# Swapping side chains in a minibinder for a NinX family protein

The target is a NinX family phage protein from Ralstonia solanacearum.

Target sequence: RLPDHYWERRVKVAELQGALLDYWVVRAQGDEPAYIWQNGARCASRNGIPVRYSSDWAQGGPLIESGLITLLYLPIDERGKLGTWEASFSDETGFEATNPLVAAMRAYVASAFGPEVPDETPAFSASAKRGIGKR

Starting binder: MDEDEYIYEYEPRRIGPGVTVLSATVREEGDISHVYMDVRFRDRTFHALVLTFRRLERDDPLLEEQIFRLARRVVRRIRRRLRRR

None of these binders has been made or tested, so every structure and every effect on binding is a prediction.

## Step 1: R44K/F46M

Both swaps fall on a binder strand, where Arg44 grazes the target's Ile76, Asp77 and Glu78, and Phe46 rests against its Leu74. The pair is computed to be unfavorable. The variant cannot be placed reliably on the target, so its contacts offer no explanation. The starting design remains the current lead.

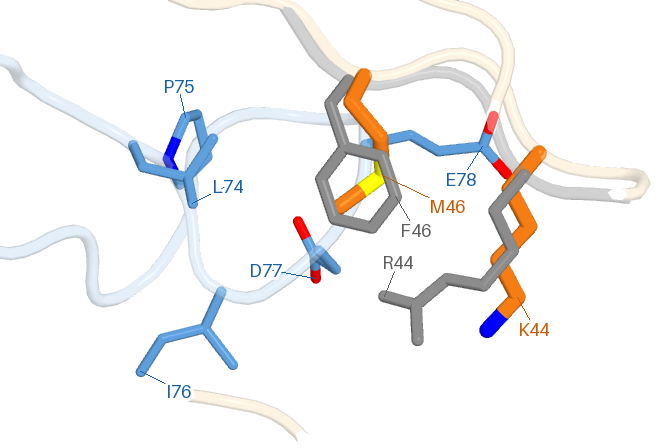
R44K/F46M, overlaid on the earlier pose, near target Leu74 to Glu78, with old side chains gray, new ones orange and target residues blue. These views use one predicted model apiece and draw its polar contacts as dashes; the text follows the consensus of the predictions, so the two can differ.

## Step 2: R44E/I78K

Binder Arg44 lies near the target's Asp77 and Glu78, while Ile78, on the binder helix, leans on target Leu74. The modelled interface deteriorates, and no dependable pose emerges. Either swap could be responsible: one brings an acid toward other acids, and the other puts a charge into a hydrophobic contact.

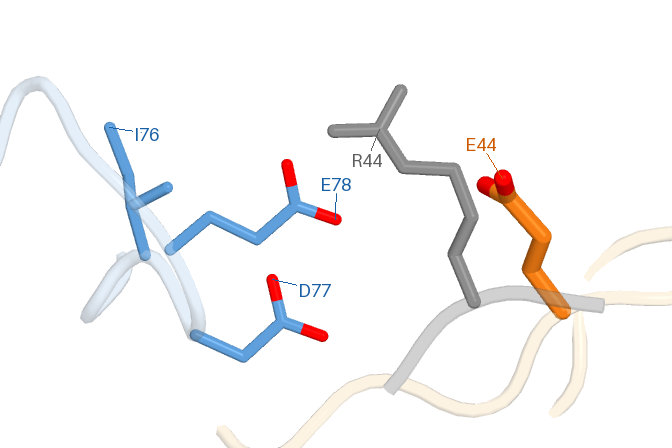
R44E beside target Ile76, Asp77 and Glu78.

## Step 3: L51I/R73K

Binder Leu51 forms a backbone hydrogen bond with target Leu71 and packs against both Leu71 and Trp85. On the helix, Arg73 hydrogen-bonds to target Thr70. The result is a predicted gain, and this variant becomes the current lead.

Ile51 keeps the backbone bond and the Trp85 contact. Lys73 trades Thr70 for a hydrogen bond to the target's Ser90 backbone and a salt bridge with its Asp91. The new charge pair may help, as may isoleucine's preference for strands.

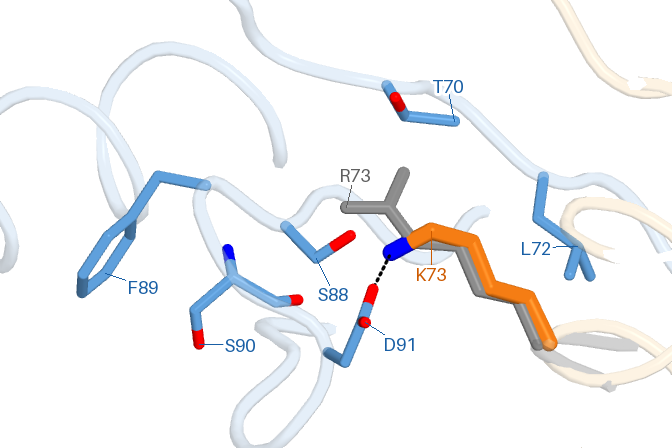
R73K among target Thr70, Ser88, Ser90 and Asp91.

## Step 4: E64D/R81E

On the binder helix, Glu64 has no lasting contact with the target, whereas Arg81 packs on target Leu74 and hydrogen-bonds to the backbone of Leu74 and Pro75. The modelled interface improves, and both swaps are carried forward.

Asp64 stays out of contact, while Glu81 gives up the arginine's bonds and sits near the like-charged target Glu96. The benefit may be indirect. Binder Val74 loses touch with target Leu72, but the binder's Arg69, Arg77 and Arg84 gain salt bridges to the target's Asp91, Glu86 and Glu96, respectively.

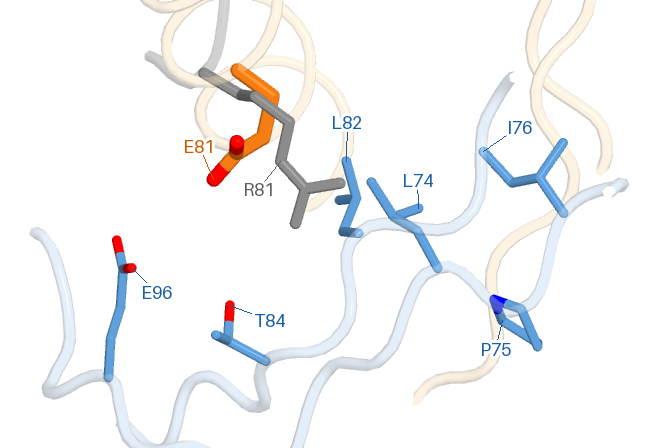
R81E near target Leu74, Pro75, Ile76 and Glu96.

## Step 5: R54L/R55G

Arg54 and Arg55 sit in a binder loop, and neither engages the target consistently. Replacing them is predicted to be advantageous, so the current lead takes both swaps. Leu54 and Gly55 make no stable contacts either, which leaves the gain unexplained at the interface. A change in the loop's preferred shape is one possibility.

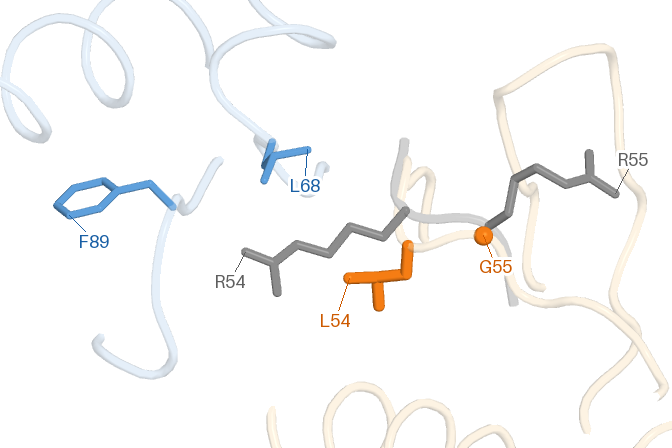
R54L/R55G shown with target Leu68 and Phe89.

## Step 6: A48Y/R77Y

Binder Ala48 only brushes the target strand from Leu72 to Leu74. Arg77, on the helix, lies across target Leu72, Leu74 and Glu86, forms a salt bridge with Glu86 and hydrogen-bonds to the Thr84 backbone. A large predicted loss follows, with no trustworthy pose. Tyrosine cannot supply the arginine's charge, and a ring at position 48 may also crowd the strands.

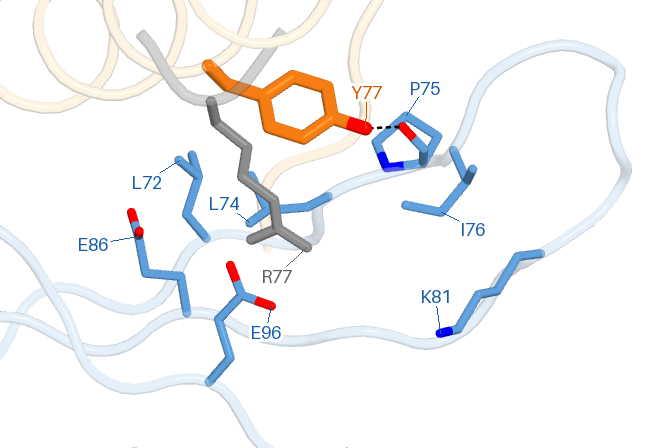
R77Y near target Leu72, Leu74, Glu86 and Glu96.

## Step 7: F46V/H47N

Binder Phe46 packs against target Leu74, and its neighbor His47 lightly touches Leu74 and Pro75. These swaps are predicted to be severely damaging. Val46 still reaches Leu74, and Asn47 remains marginal, so the contacts hardly account for the size of the effect. Valine may simply cover less of the leucine than a ring does.

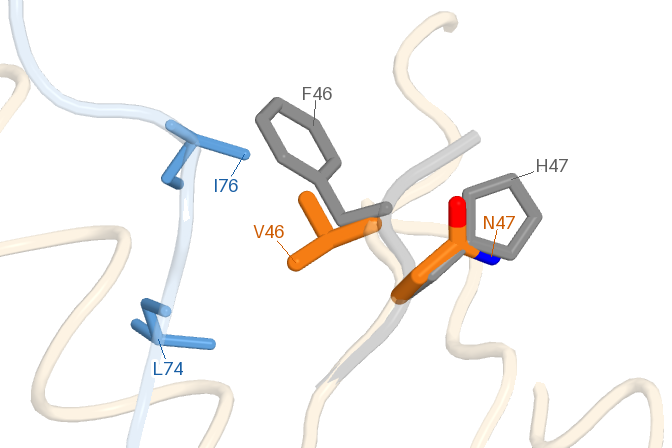
F46V/H47N beside target Leu74 and Ile76.

## Step 8: I51V/R69W

Binder Ile51 pairs with the backbone of target Leu71 and contacts Trp85, while Arg69 on the helix packs and forms a salt bridge with target Asp91. Together the swaps are computed to be unfavorable.

Val51 preserves the isoleucine's contacts. Trp69 still lies against Asp91 but has no charge to pair with it, and binder Thr52 loses its hydrogen bond to target Thr70. Those missing polar interactions are a plausible cause.

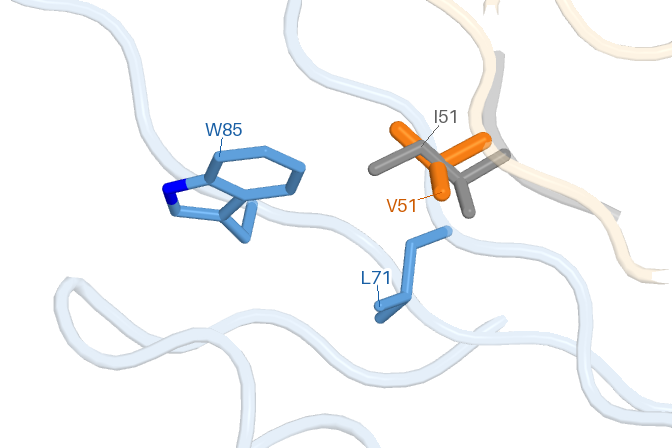
I51V beside target Leu71 and Trp85.

## Step 9: R84A

Near the end of the binder helix, Arg84 forms a salt bridge with target Glu96. With alanine there, the modelled interface deteriorates. Ala84 makes no persistent contact, and because this swap comes alone, it gives fairly direct evidence that the arginine contributes, probably through its charge.

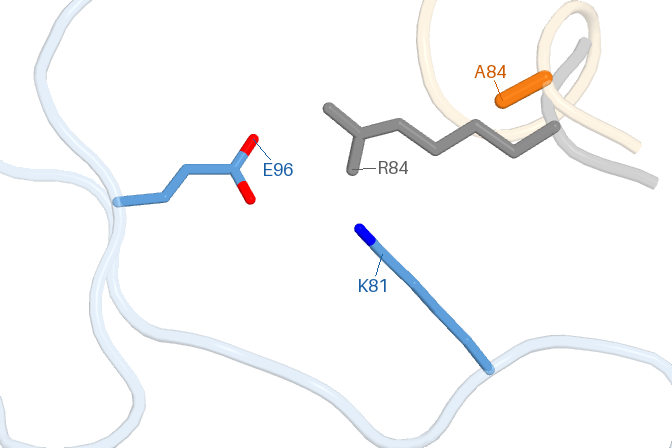
R84A shown with target Lys81 and Glu96.

## Step 10: I51L/K73R

These swaps restore two starting residues. In the current lead, Ile51 contacts target Trp85 and the Leu71 backbone, and Lys73 hydrogen-bonds to target Ser88 and the Ser90 backbone. The reversal is computed to be highly unfavorable.

Leu51 adds packing on target Leu71, Arg73 bonds to target Thr70, Ser88 and Asp91, and binder Val74 regains target Leu72. However, binder Arg77 loses its salt bridge to target Glu86, and Arg69 stops packing on target Asp91. The new contacts may come at the cost of a less suitable helix position. The result agrees with step 3, again without separating the two swaps.

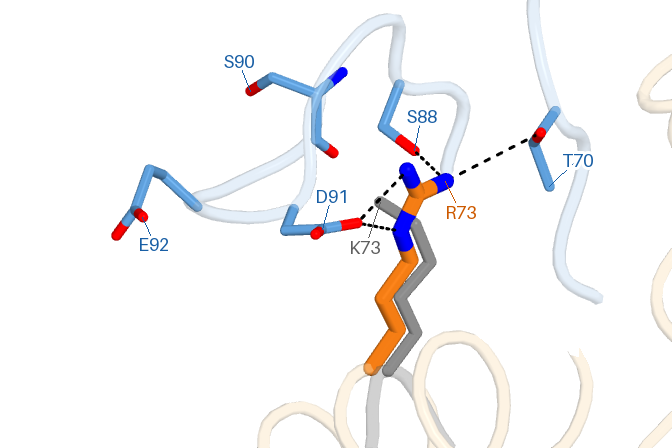
K73R among target Thr70, Ser88, Ser90 and Asp91.

## Step 11: L49E/F53I

Binder Leu49 shares a backbone hydrogen bond with target Tyr73, and Phe53, in the loop after the strand, rests on the target helix at Ile64 and Glu65. The modelled interface deteriorates sharply.

Glu49 retains the backbone bond, but Ile53 touches only Glu65. Binder Ile51 picks up target Leu71, while Arg69 loses its packing on target Asp91. An acid may be poorly suited beside the target's aromatic Tyr73 and Trp85, although the swap at 53 could also contribute.

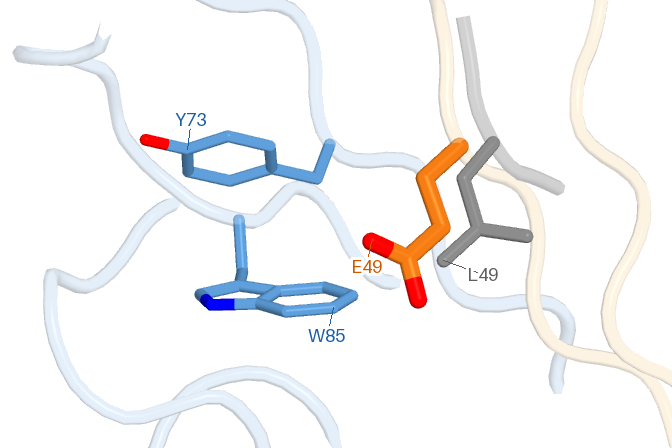
L49E near target Tyr73 and Trp85.

## Step 12: F46M/R80N

Binder Phe46 covers target Leu74, and Arg80 on the helix forms salt bridges with the target's Glu86 and Glu96. The predicted loss is large, and the variant has no credible binding pose. A short, neutral asparagine cannot replace those charge pairs. Still, Met46 also appeared in the poorly defined complex of step 1, so it may share the blame.

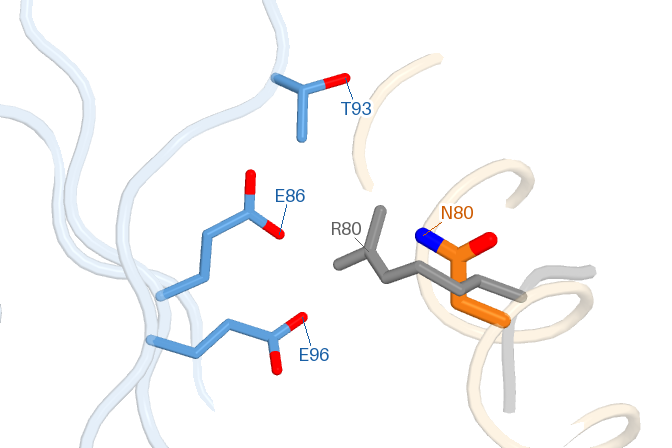
R80N near target Glu86, Thr93 and Glu96.

## Step 13: L49Y/I51A

Binder Leu49 and Ile51 pair through their backbones with target Tyr73 and Leu71, and Ile51 also packs on Trp85. This combination is predicted to be damaging.

Both backbone bonds survive. Tyr49 adds packing against target Tyr73 and Trp85, while Ala51 no longer reaches Trp85. The added ring apparently does not make up for the bulk removed at 51, or carries a cost of its own.

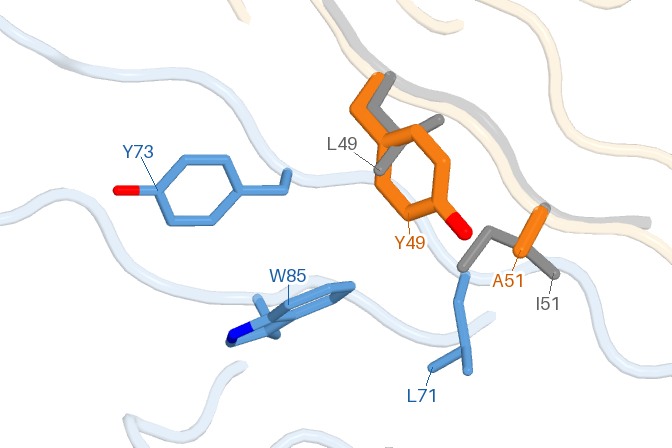
L49Y/I51A facing target Leu71, Tyr73 and Trp85.

## Step 14: D2E/E81H

Asp2, at the binder's N-terminus, has no regular target contact. Binder Glu81 now packs on target Ile76 and lies near the acidic Glu96. The outcome is a predicted loss.

Glu2 stays clear of the target, and His81 keeps the Ile76 contact while removing the apparent repulsion, so the contacts do not explain the result. Glutamate at 81 might help organize the binder's nearby arginines.

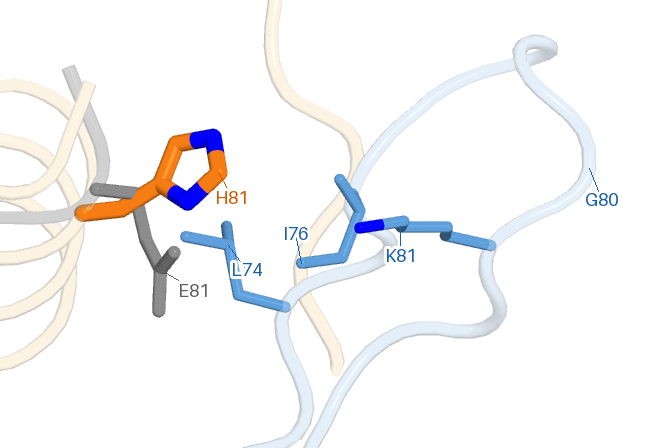
E81H near target Leu74, Ile76 and Lys81.

## Step 15: F53P

The binder's loop residue Phe53 lies against target Ile64 and Glu65. Proline here is computed to be favorable and joins the current lead.

Pro53 keeps Glu65 and exchanges Ile64 for the target's Leu68 and Ile69. Binder Asp31 also comes to pack on target Glu65, while Arg69 loses its packing on target Asp91. The compact ring probably fits this nonpolar spot well and may stiffen the end of the strand.

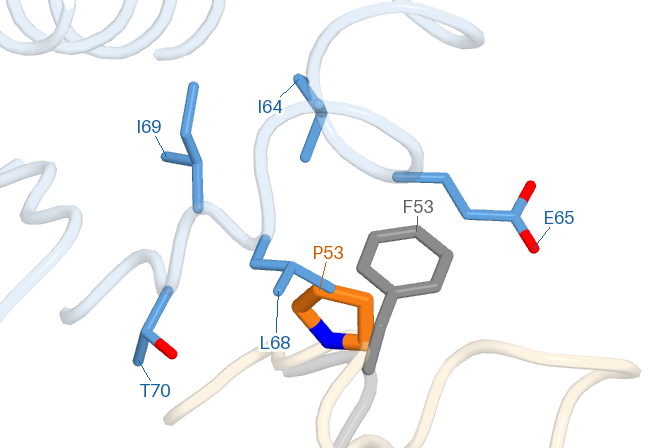
F53P among target Ile64, Glu65, Leu68 and Ile69.

## Step 16: R77Y/R84D

Binder Arg77 spans the target's Leu72, Leu74, Glu86 and Glu96, with hydrogen bonds to Thr84 and a salt bridge to Glu86. Binder Arg84 pairs with target Glu96. Swapping both is predicted to be very damaging.

Tyr77 retains much of the packing but none of the polar bonds, Asp84 has no stable partner, and binder Phe46 slips off target Leu74. In line with steps 6 and 9, this acidic patch seems to need positive charge opposite it.

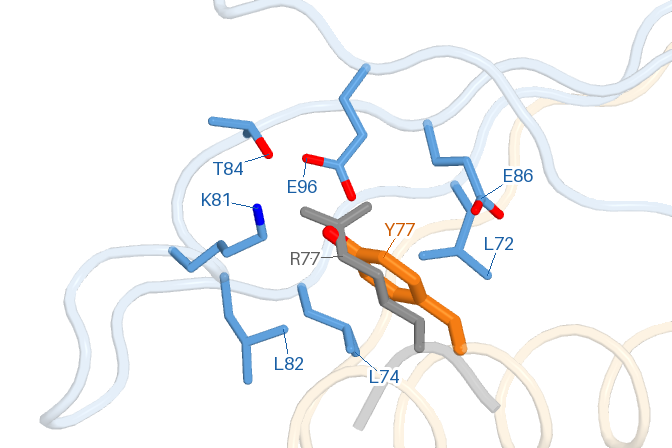
R77Y facing target Leu72, Leu74, Thr84, Glu86 and Glu96.

## Step 17: F46L

Binder Phe46, which packs on target Leu74, is here changed alone. Leucine is computed to be unfavorable. It makes only glancing contact with Leu74, and binder Arg77 also loses its packing there, though Arg69 regains its packing on target Asp91. The broad ring likely holds this cluster together, which fits the predicted losses in variants carrying methionine or valine.

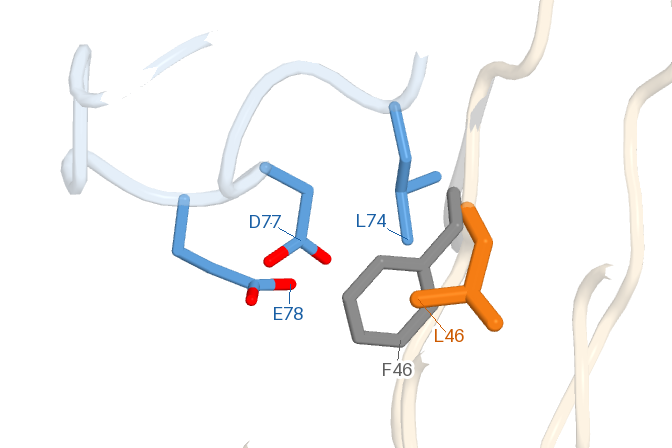
F46L near target Leu74, Asp77 and Glu78.

## Step 18: P53E/L82Y

Binder Pro53 nestles against target Glu65, Leu68 and Ile69, while Leu82, near the helix end, has no sustained target contact. A large predicted loss results, and the pose becomes uncertain. Glu53 would put a negative charge beside both an acid and nonpolar side chains, a likely mismatch, though an effect of Tyr82 cannot be excluded.

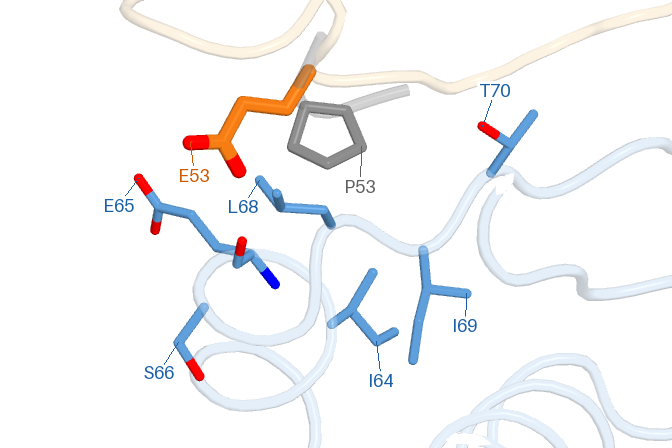
P53E near target Glu65, Leu68 and Ile69.

## Step 19: I32L/I51V

Ile32, on another binder strand, touches target Glu65, and Ile51 contacts target Trp85 and the Leu71 backbone. The pair is predicted to be tolerated, with essentially no change, and the current lead is kept.

Leu32 adds target Ile64, while Val51 keeps the backbone bond and shifts its packing from Trp85 to Leu71. Valine thus seems acceptable here, hinting that Trp69 was the costlier swap in step 8, although the backgrounds differ.

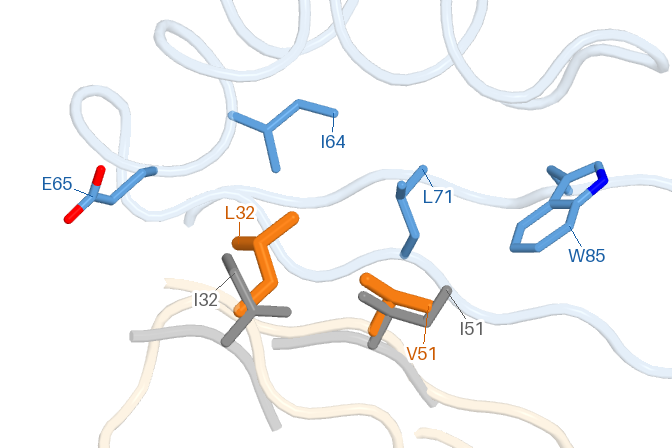
I32L/I51V shown with target Ile64, Glu65, Leu71 and Trp85.

## What this target asks of a binder

The best design overall comes from step 15 and carries L51I/F53P/R54L/R55G/E64D/R73K/R81E. Its modelled interface is confidently placed and greatly improved over the start.

Final binder: MDEDEYIYEYEPRRIGPGVTVLSATVREEGDISHVYMDVRFRDRTFHALVITPLGLERDDPLLDEQIFRLARKVVRRIRRELRRR

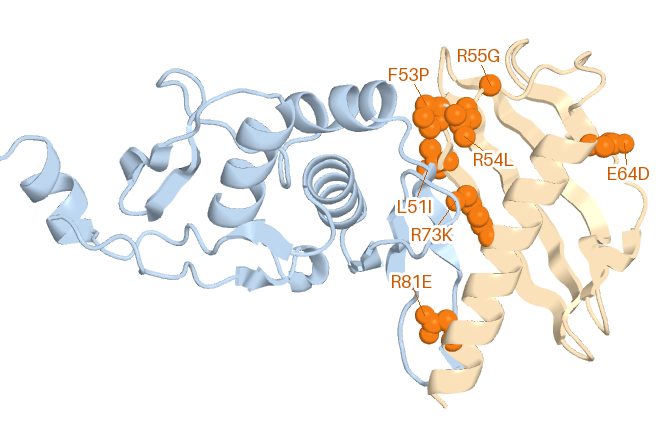
The final complex, with the target pale blue, the binder pale orange and side chains that differ from the start as orange spheres.

The predictions favor a binder strand that pairs with the target's Leu71 and Tyr73 through positions 51 and 49. Around this pairing they favor a branched hydrophobic residue at 51, phenylalanine at 46 over target Leu74, and proline at 53 against target Leu68 and Ile69.

On the binder helix, Val74 and Ile78 cover target Leu72 and Leu74. The predictions favor arginines at 77, 80 and 84 facing the target's Glu86 and Glu96, and lysine at 73, tried together with Ile51, toward its Ser88, Ser90 and Asp91. Glutamate at 81 fares well despite the nearby like charge.

They disfavor removing those arginines, replacing the ring at 46, shrinking 51 to alanine, and placing acids at 44, 49 or 53 or lysine at 78. The clearest evidence concerns positions 46, 53 and 84, each of which was changed alone; the other preferences rest on paired swaps and are less certain.